# Shaping a nanobody against bacterial DNA primase

The target is a bacterial DNA primase, possibly a single domain of it: MTQVDFKSIKRAALHQAVALLNRWLPGGKLHGKEYVVRNPKRLDRQPGSFKINTSTGKWGDFAINQGGGDLISLRAYLDGVGQMEAAQRIAAELSISSPSAANARRNQRRKKD

The starting binder is a nanobody of 125 residues: QVQLQESGGGLVQPGGSLRLSCAASGLTDSIGVEGWFRQAPGKEREFVAMILVFIGLADYADSVKGRFTISRDNGKNTVYLQMDSLKPEDTAVYYCAARLKGVGPGPNREGNFSWGQGTQVTVSS

The site combines target strand residues, including K51, K58 to G60 and N65 to G68, with the loop carrying F62. The nanobody faces it with three loops, CDR1, CDR2 and CDR3. Numbering is sequential along each chain and follows no antibody scheme.

All structures and binding effects here are computed, and none is measured. Each round mutates the parent sequence, meaning the best binder so far, and is compared with it.

## CDR2 and the target strands

What happens with L57Y, N108G and E110R? Binder L57 rests on target K58, W59 and F62, while the two CDR3 residues have no lasting contact. Predicted binding is essentially unchanged, so the parent sequence stays. Y57 adds a hydrogen bond to target E34 and reaches K51, and binder R110 grazes target Q46. These contacts do not explain the lack of gain.

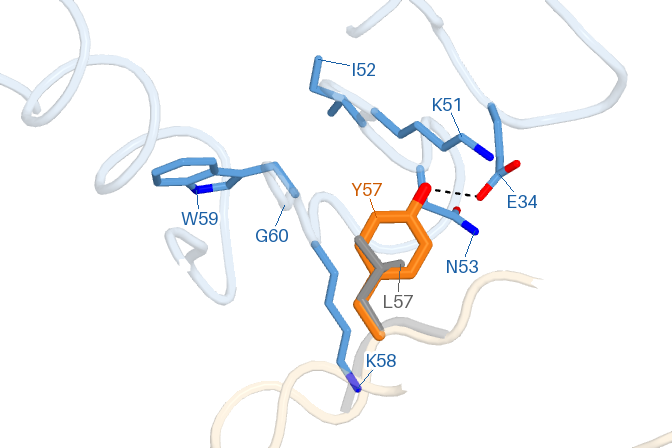
L57Y near target E34, K51 and W59, with the old side chain gray, the new one orange and target residues blue. Each close-up shows one of several predicted models, with close polar atoms joined by dashes; only those that persist from model to model count as bonds in the text.

How do G32S and L52R fare? Binder G32 brushes target N65, and L52 lies against target G60, F62 and N65. Predicted binding is reduced, and both mutations are dropped. The variant cannot be placed reliably, so its contacts are unknown. A long, charged arginine may fit poorly beside the F62 ring.

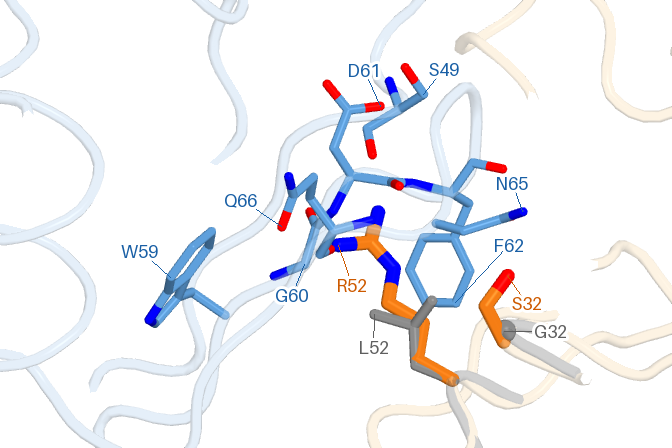
L52R and G32S near target G60, F62 and N65, overlaid on the parent's pose.

What follows from L57P, R99L and P107G? Binder L57 covers target K58, W59 and F62, R99 hydrogen-bonds to target N65 and the F62 backbone, and P107 has no regular partner. This is a poorer predicted binder, and it is set aside. Its pose is uncertain, but leucine cannot make arginine's side-chain hydrogen bonds, and proline may distort CDR2.

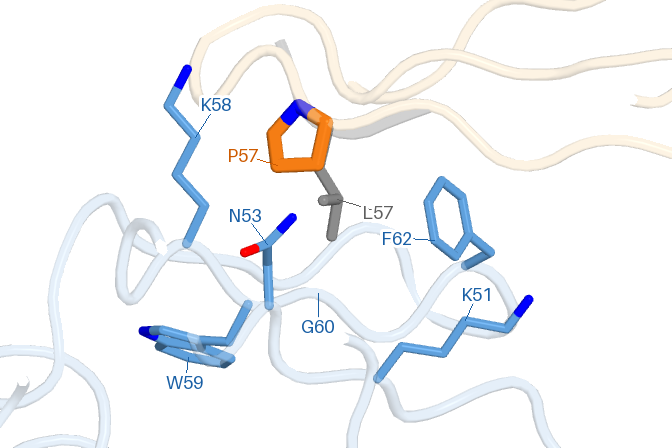
L57P near target K58, W59 and F62, overlaid on the parent's pose.

What about L52D, I55V and L57F? Binder L52 and L57 both meet target F62, while I55 touches target K58, G67 and G68 and bonds to K58 through its backbone. The trio is predicted to diminish binding and is discarded. No dependable pose emerges. One possible cost is burying aspartate's charge where leucine meets an aromatic ring.

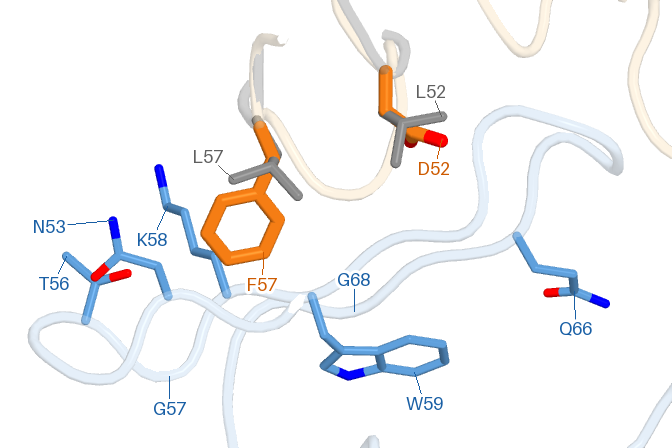
L57F and L52D with target N53, K58 and W59, overlaid on the parent's pose.

Where do A58L and D59E lead? Binder A58 skims target E34 and F62, and D59 touches F62 and forms a salt bridge with target K51. Predicted binding is reduced, and the parent sequence stands. The pose is unresolved. Glutamate preserves the charge, so the extra size at either position may be the difficulty.

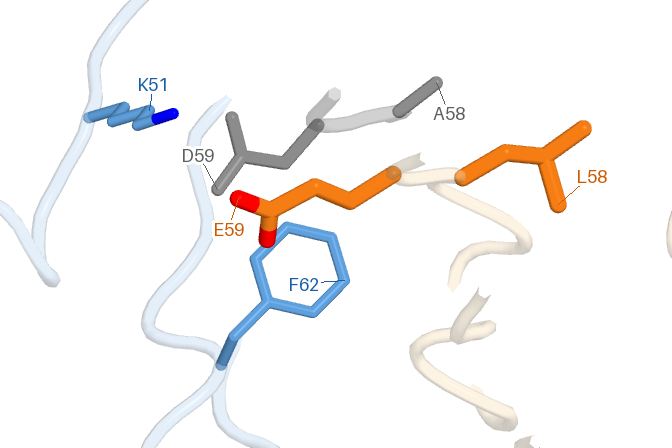
D59E and A58L beside target K51 and F62.

## The target's F62 loop and its flanks

What do G104T and P105D do? Neither of these CDR3 residues holds a steady contact with the target. Predicted binding is improved, and the variant becomes the parent sequence. T104 now leans on target I64, and D105 meets target A63 with a hydrogen bond between backbones, although binder V33 slips from target N65. The pair probably extends the interface along the target loop.

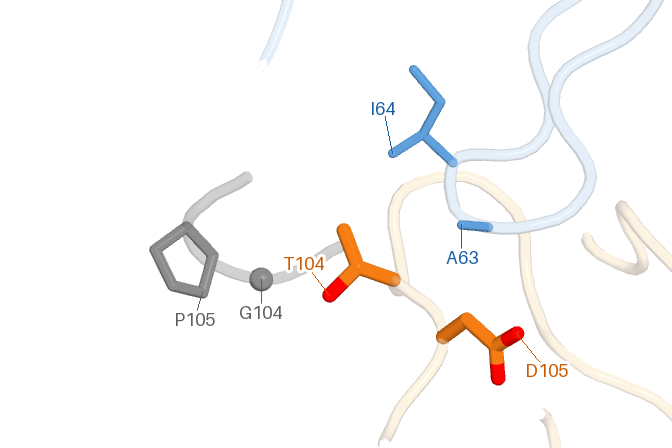
P105D and G104T beside target A63 and I64, with the earlier binder overlaid on the new pose.

How does the binder respond to I55H and R99Y? Its I55 sits by target K58, G67 and G68, and its R99 bonds to target F62 and N65. Predicted binding is sharply reduced, so neither mutation is kept. With no trustworthy pose, the cause is open. Tyrosine may be unable to reproduce the hydrogen bonds of the flexible arginine.

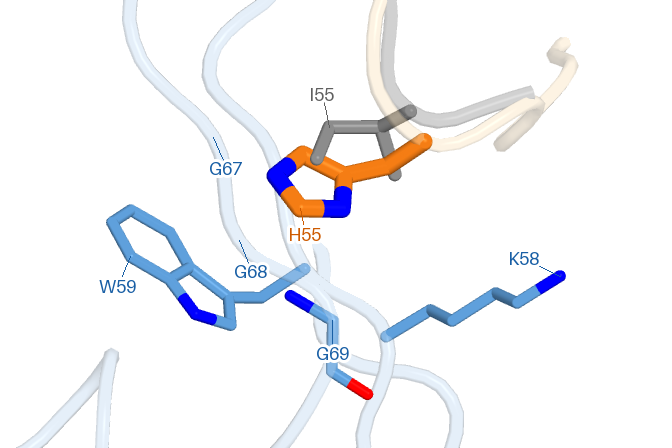
I55H beside target K58, G67 and G68.

What comes of V33I, L57Y and A58G? Binder V33 only grazes target F62 and N65, L57 lies over target K58, W59 and F62, and A58 skims target E34 and F62. The result is a better predicted binder and the new parent sequence. I33 settles against F62 and N65, and Y57 hydrogen-bonds to E34 and the target N53 backbone, while binder D105 loses target A63. L57Y brought no net gain in the first round, so its setting may matter, perhaps through the flexibility of G58.

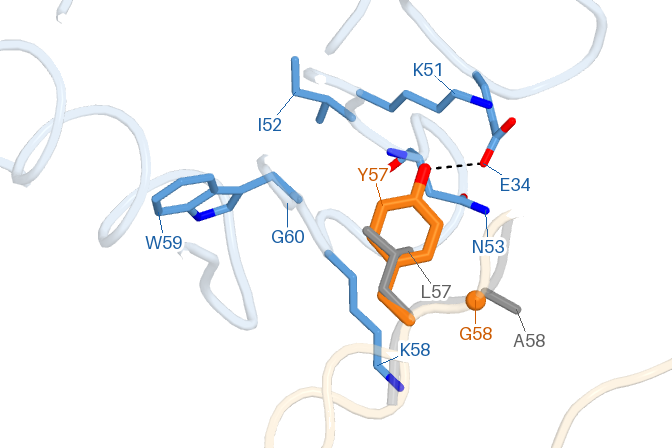
L57Y and A58G with target E34, K51, N53 and W59.

What does P107N do alone? Binder P107 has no persistent contact with the target. The mutation is predicted to boost binding and is carried forward. N107 merely brushes target R42 and Q46, which hardly explains the gain. Removing proline may let CDR3 take a more suitable shape.

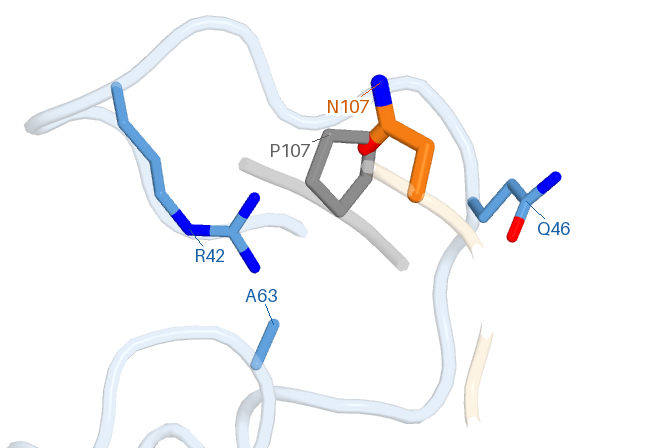
P107N near target R42, Q46 and A63.

And V103Q with G106P? In the parent sequence, the V103 backbone bonds to target N65, and G106 has no steady partner. Predicted binding is improved, and both mutations are retained. Q103 gives up that bond, but P106 nestles against target I64 and bonds to target R42 through its backbone, while binder T104 gains contact with N65. Proline may hold this stretch in a useful conformation.

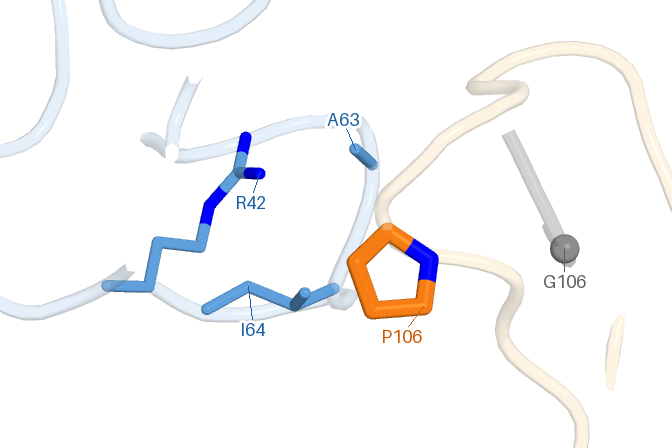
G106P near target R42, A63 and I64, with the earlier binder overlaid on the new pose.

## The surface from target E34 to G68

What is the effect of Y57W and R109L? Binder Y57 spreads across the target strands, bonding to E34 and N53. Binder R109 touches target S49, F62 and A63 and bonds to the target G48 backbone, close to the like charge of K51. This is a much poorer predicted binder and is not kept. W57 retains much of the packing but neither hydrogen bond, L109 reaches only A63, and binder P106 loses its bond to target R42. Both the tyrosine hydroxyl and the reach of residue 109 may matter.

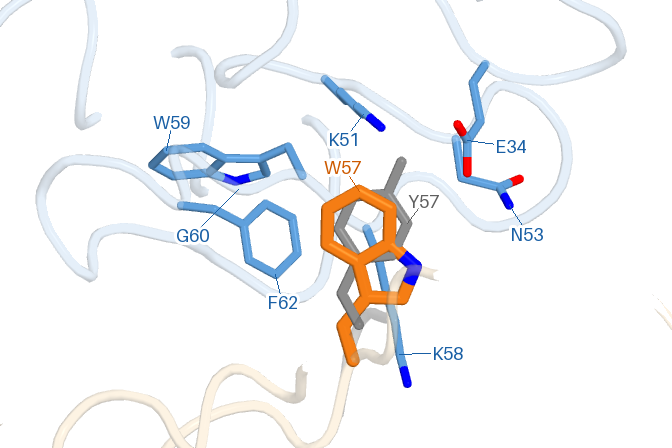
Y57W among target E34, K51, N53 and W59.

How do Y57R and T104I compare? Binder Y57 bonds to target E34 and N53, and T104 touches target I64 and N65. Predicted binding is greatly reduced, leaving the parent sequence in place. The variant has no reliable pose. Arginine could pair with E34, but would also bring positive charge near target K51 and K58.

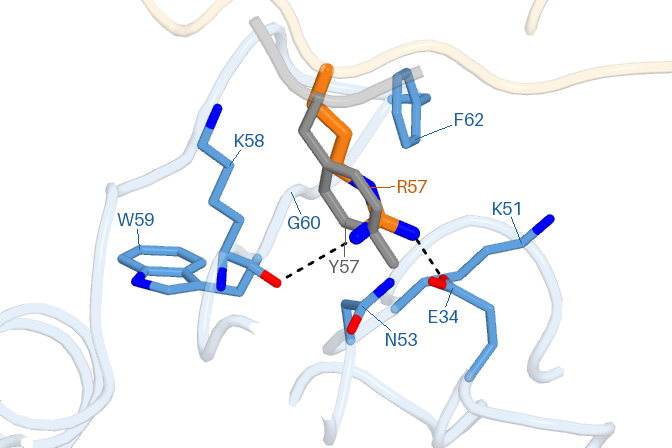
Y57R among target E34, K51 and K58.

What happens with I55W, K101N and T104W? Binder I55 lies on target G67 and G68 with a backbone bond to K58, K101 grazes target N65, and T104 meets target I64 and N65. The set is predicted to diminish binding strongly and is dropped. W55 reaches target Q66 but loses the K58 bond, N101 has no lasting contact, and W104 just brushes target A63. Binder P106 also leaves target R42 and I64, suggesting that the bulky rings displace the loops.

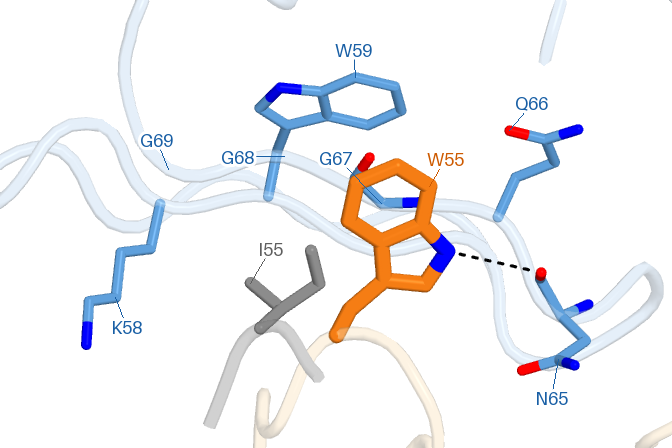
I55W beside target K58, Q66, G67 and G68.

What about Y57D and T104S? Binder Y57 spans the target surface from E34 to F62, and T104 rests against target I64 and N65. Predicted binding is again heavily reduced, and the pair is discarded. No pose is dependable, but aspartate lacks the ring's broad surface, and serine lacks threonine's methyl group. Either could cost packing.

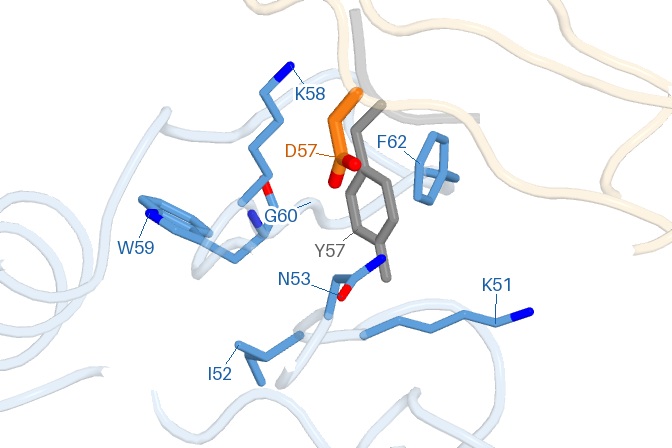
Y57D near target K51, N53, K58 and W59.

## Around target K51, F62 and N65

Where do G32D, L52F, G58L and D59N lead? Binder G32 skims target N65, L52 meets target G60, F62 and N65, and G58 grazes target E34 and F62. Binder D59 touches F62 and pairs with target K51, though near the negative E34. The variant is a far poorer predicted binder and is set aside. Its placement is uncertain, but larger residues at 32, 52 and 58 may crowd the interface.

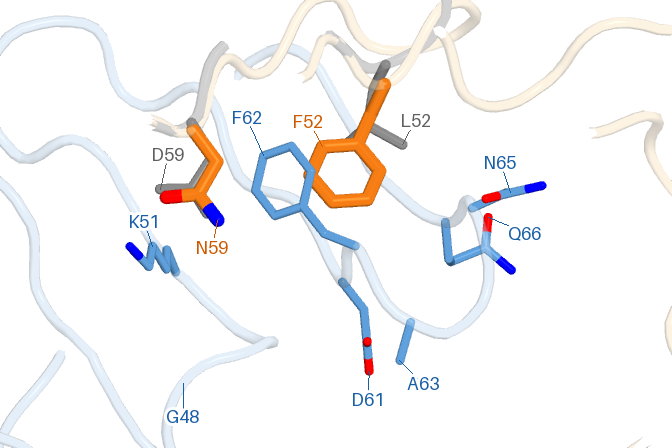
L52F and D59N near target K51, F62 and N65, overlaid on the parent's pose.

What do G32A, F54S, D59I and R109M do? Binder G32 brushes target N65, F54 has no steady partner, and D59 bridges to target K51 near E34. Binder R109 bonds to target G48 and lies along S49, F62 and A63, near K51. Predicted binding is improved, giving a new parent sequence.

A32 now presses on N65, I59 touches K51 and F62, M109 keeps the packing of arginine, and S54 stays free. The backbones of binder K101 and D105 gain bonds to target N65 and A63, while binder L52 leaves target G60 and T104 leaves N65. Relief from like-charge repulsion may outweigh the lost salt bridge and G48 bond, though no mutation can be credited alone.

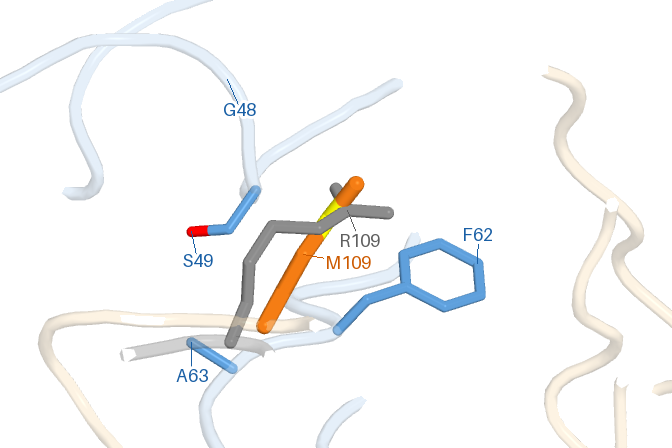
R109M beside target G48, S49, F62 and A63.

How do I33P, G56S, Y57L and D105S fare? Binder I33 contacts target F62 and N65, G56 skims target K58, Y57 bonds to target E34 and N53, and D105 bonds to the target A63 backbone. Together the mutations are predicted to diminish binding markedly, and none is kept. The pose is unresolved. Leucine cannot supply tyrosine's hydrogen bonds, and proline may reshape CDR1.

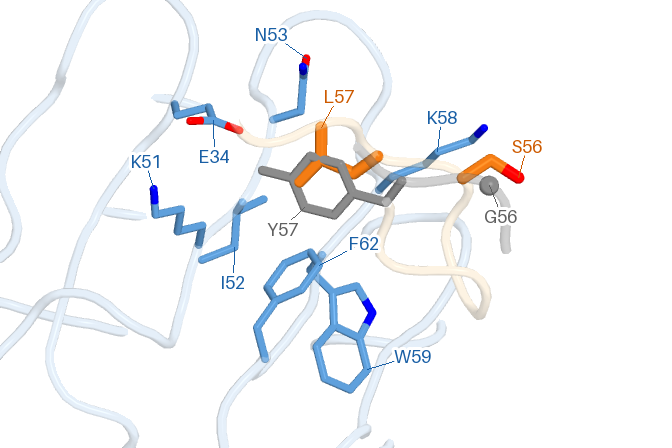
Y57L and G56S near target E34, N53 and K58, overlaid on the parent's pose.

What comes of I59N, T104L and P106Q? Binder I59 touches target K51 and F62, T104 and P106 both meet target I64, and P106 bonds to target R42. Predicted binding is greatly reduced, so the parent sequence stays. N59 gains a hydrogen bond to K51 and L104 still reaches I64, but Q106 disengages, and binder K101 and D105 lose their backbone bonds. A change in CDR3's shape may cost more than the new bond returns.

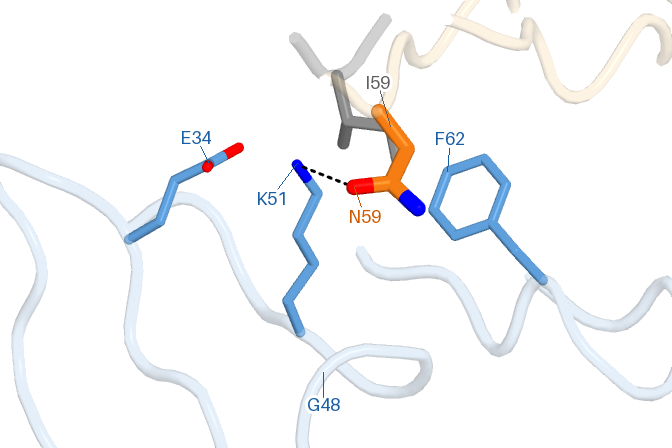
I59N near target E34, K51 and F62.

What does I33P do by itself? Binder I33 sits against target F62 and N65. This is a much poorer predicted binder, and it is discarded. P33 makes no lasting contact, and N65 loses its contact with binder A32 and its hydrogen bonds to binder R99 and L100, although R99 still touches it. Residue 33 therefore seems to support a network shared by CDR1 and CDR3.

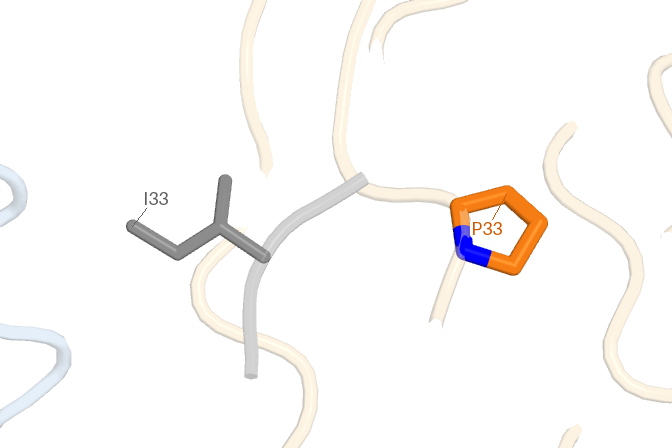
I33P, with the earlier binder overlaid on the new pose and no target residue close enough to draw.

## What this target wants from a binder

The best design overall is the one made with G32A, F54S, D59I and R109M, a far better predicted binder than the start, with a confidently modelled interface: QVQLQESGGGLVQPGGSLRLSCAASGLTDSIAIEGWFRQAPGKEREFVAMILVSIGYGIYADSVKGRFTISRDNGKNTVYLQMDSLKPEDTAVYYCAARLKGQTDPNNMEGNFSWGQGTQVTVSS

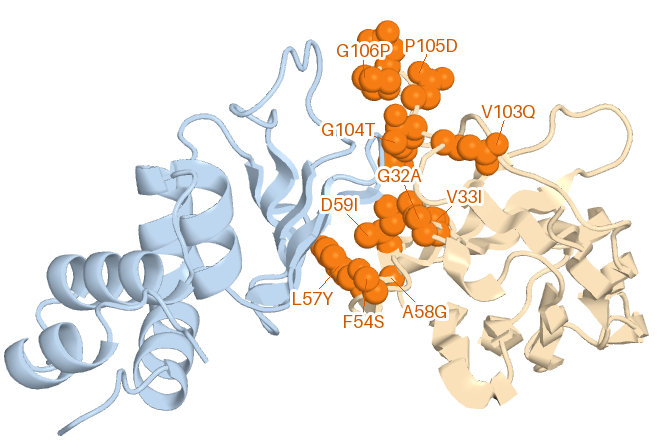
The final complex, with the target pale blue, the binder pale orange and side chains that differ from the start as orange spheres.

The predictions favor surrounding target F62 with nonpolar side chains, here binder I33, M50, L52, I59 and M109. They favor tyrosine at binder position 57, whose ring covers the target strands while it bonds to E34 and N53, and a compact I55 against target G67 and G68.

Target N65 is held by binder A32, I33, the R99 side chain and the backbones of L100 and K101. Along target A63 and I64, the predictions favor a CDR3 with T104, D105 and P106, the last also reaching target R42, and without proline at 107.

The clearest thing to avoid is proline at binder position 33. Because the other mutations come in groups, the remaining cautions are tentative: avoid charge at 52 or 57, bulky residues at 55, 58 or 104, and the loss of R99, Y57 or P106.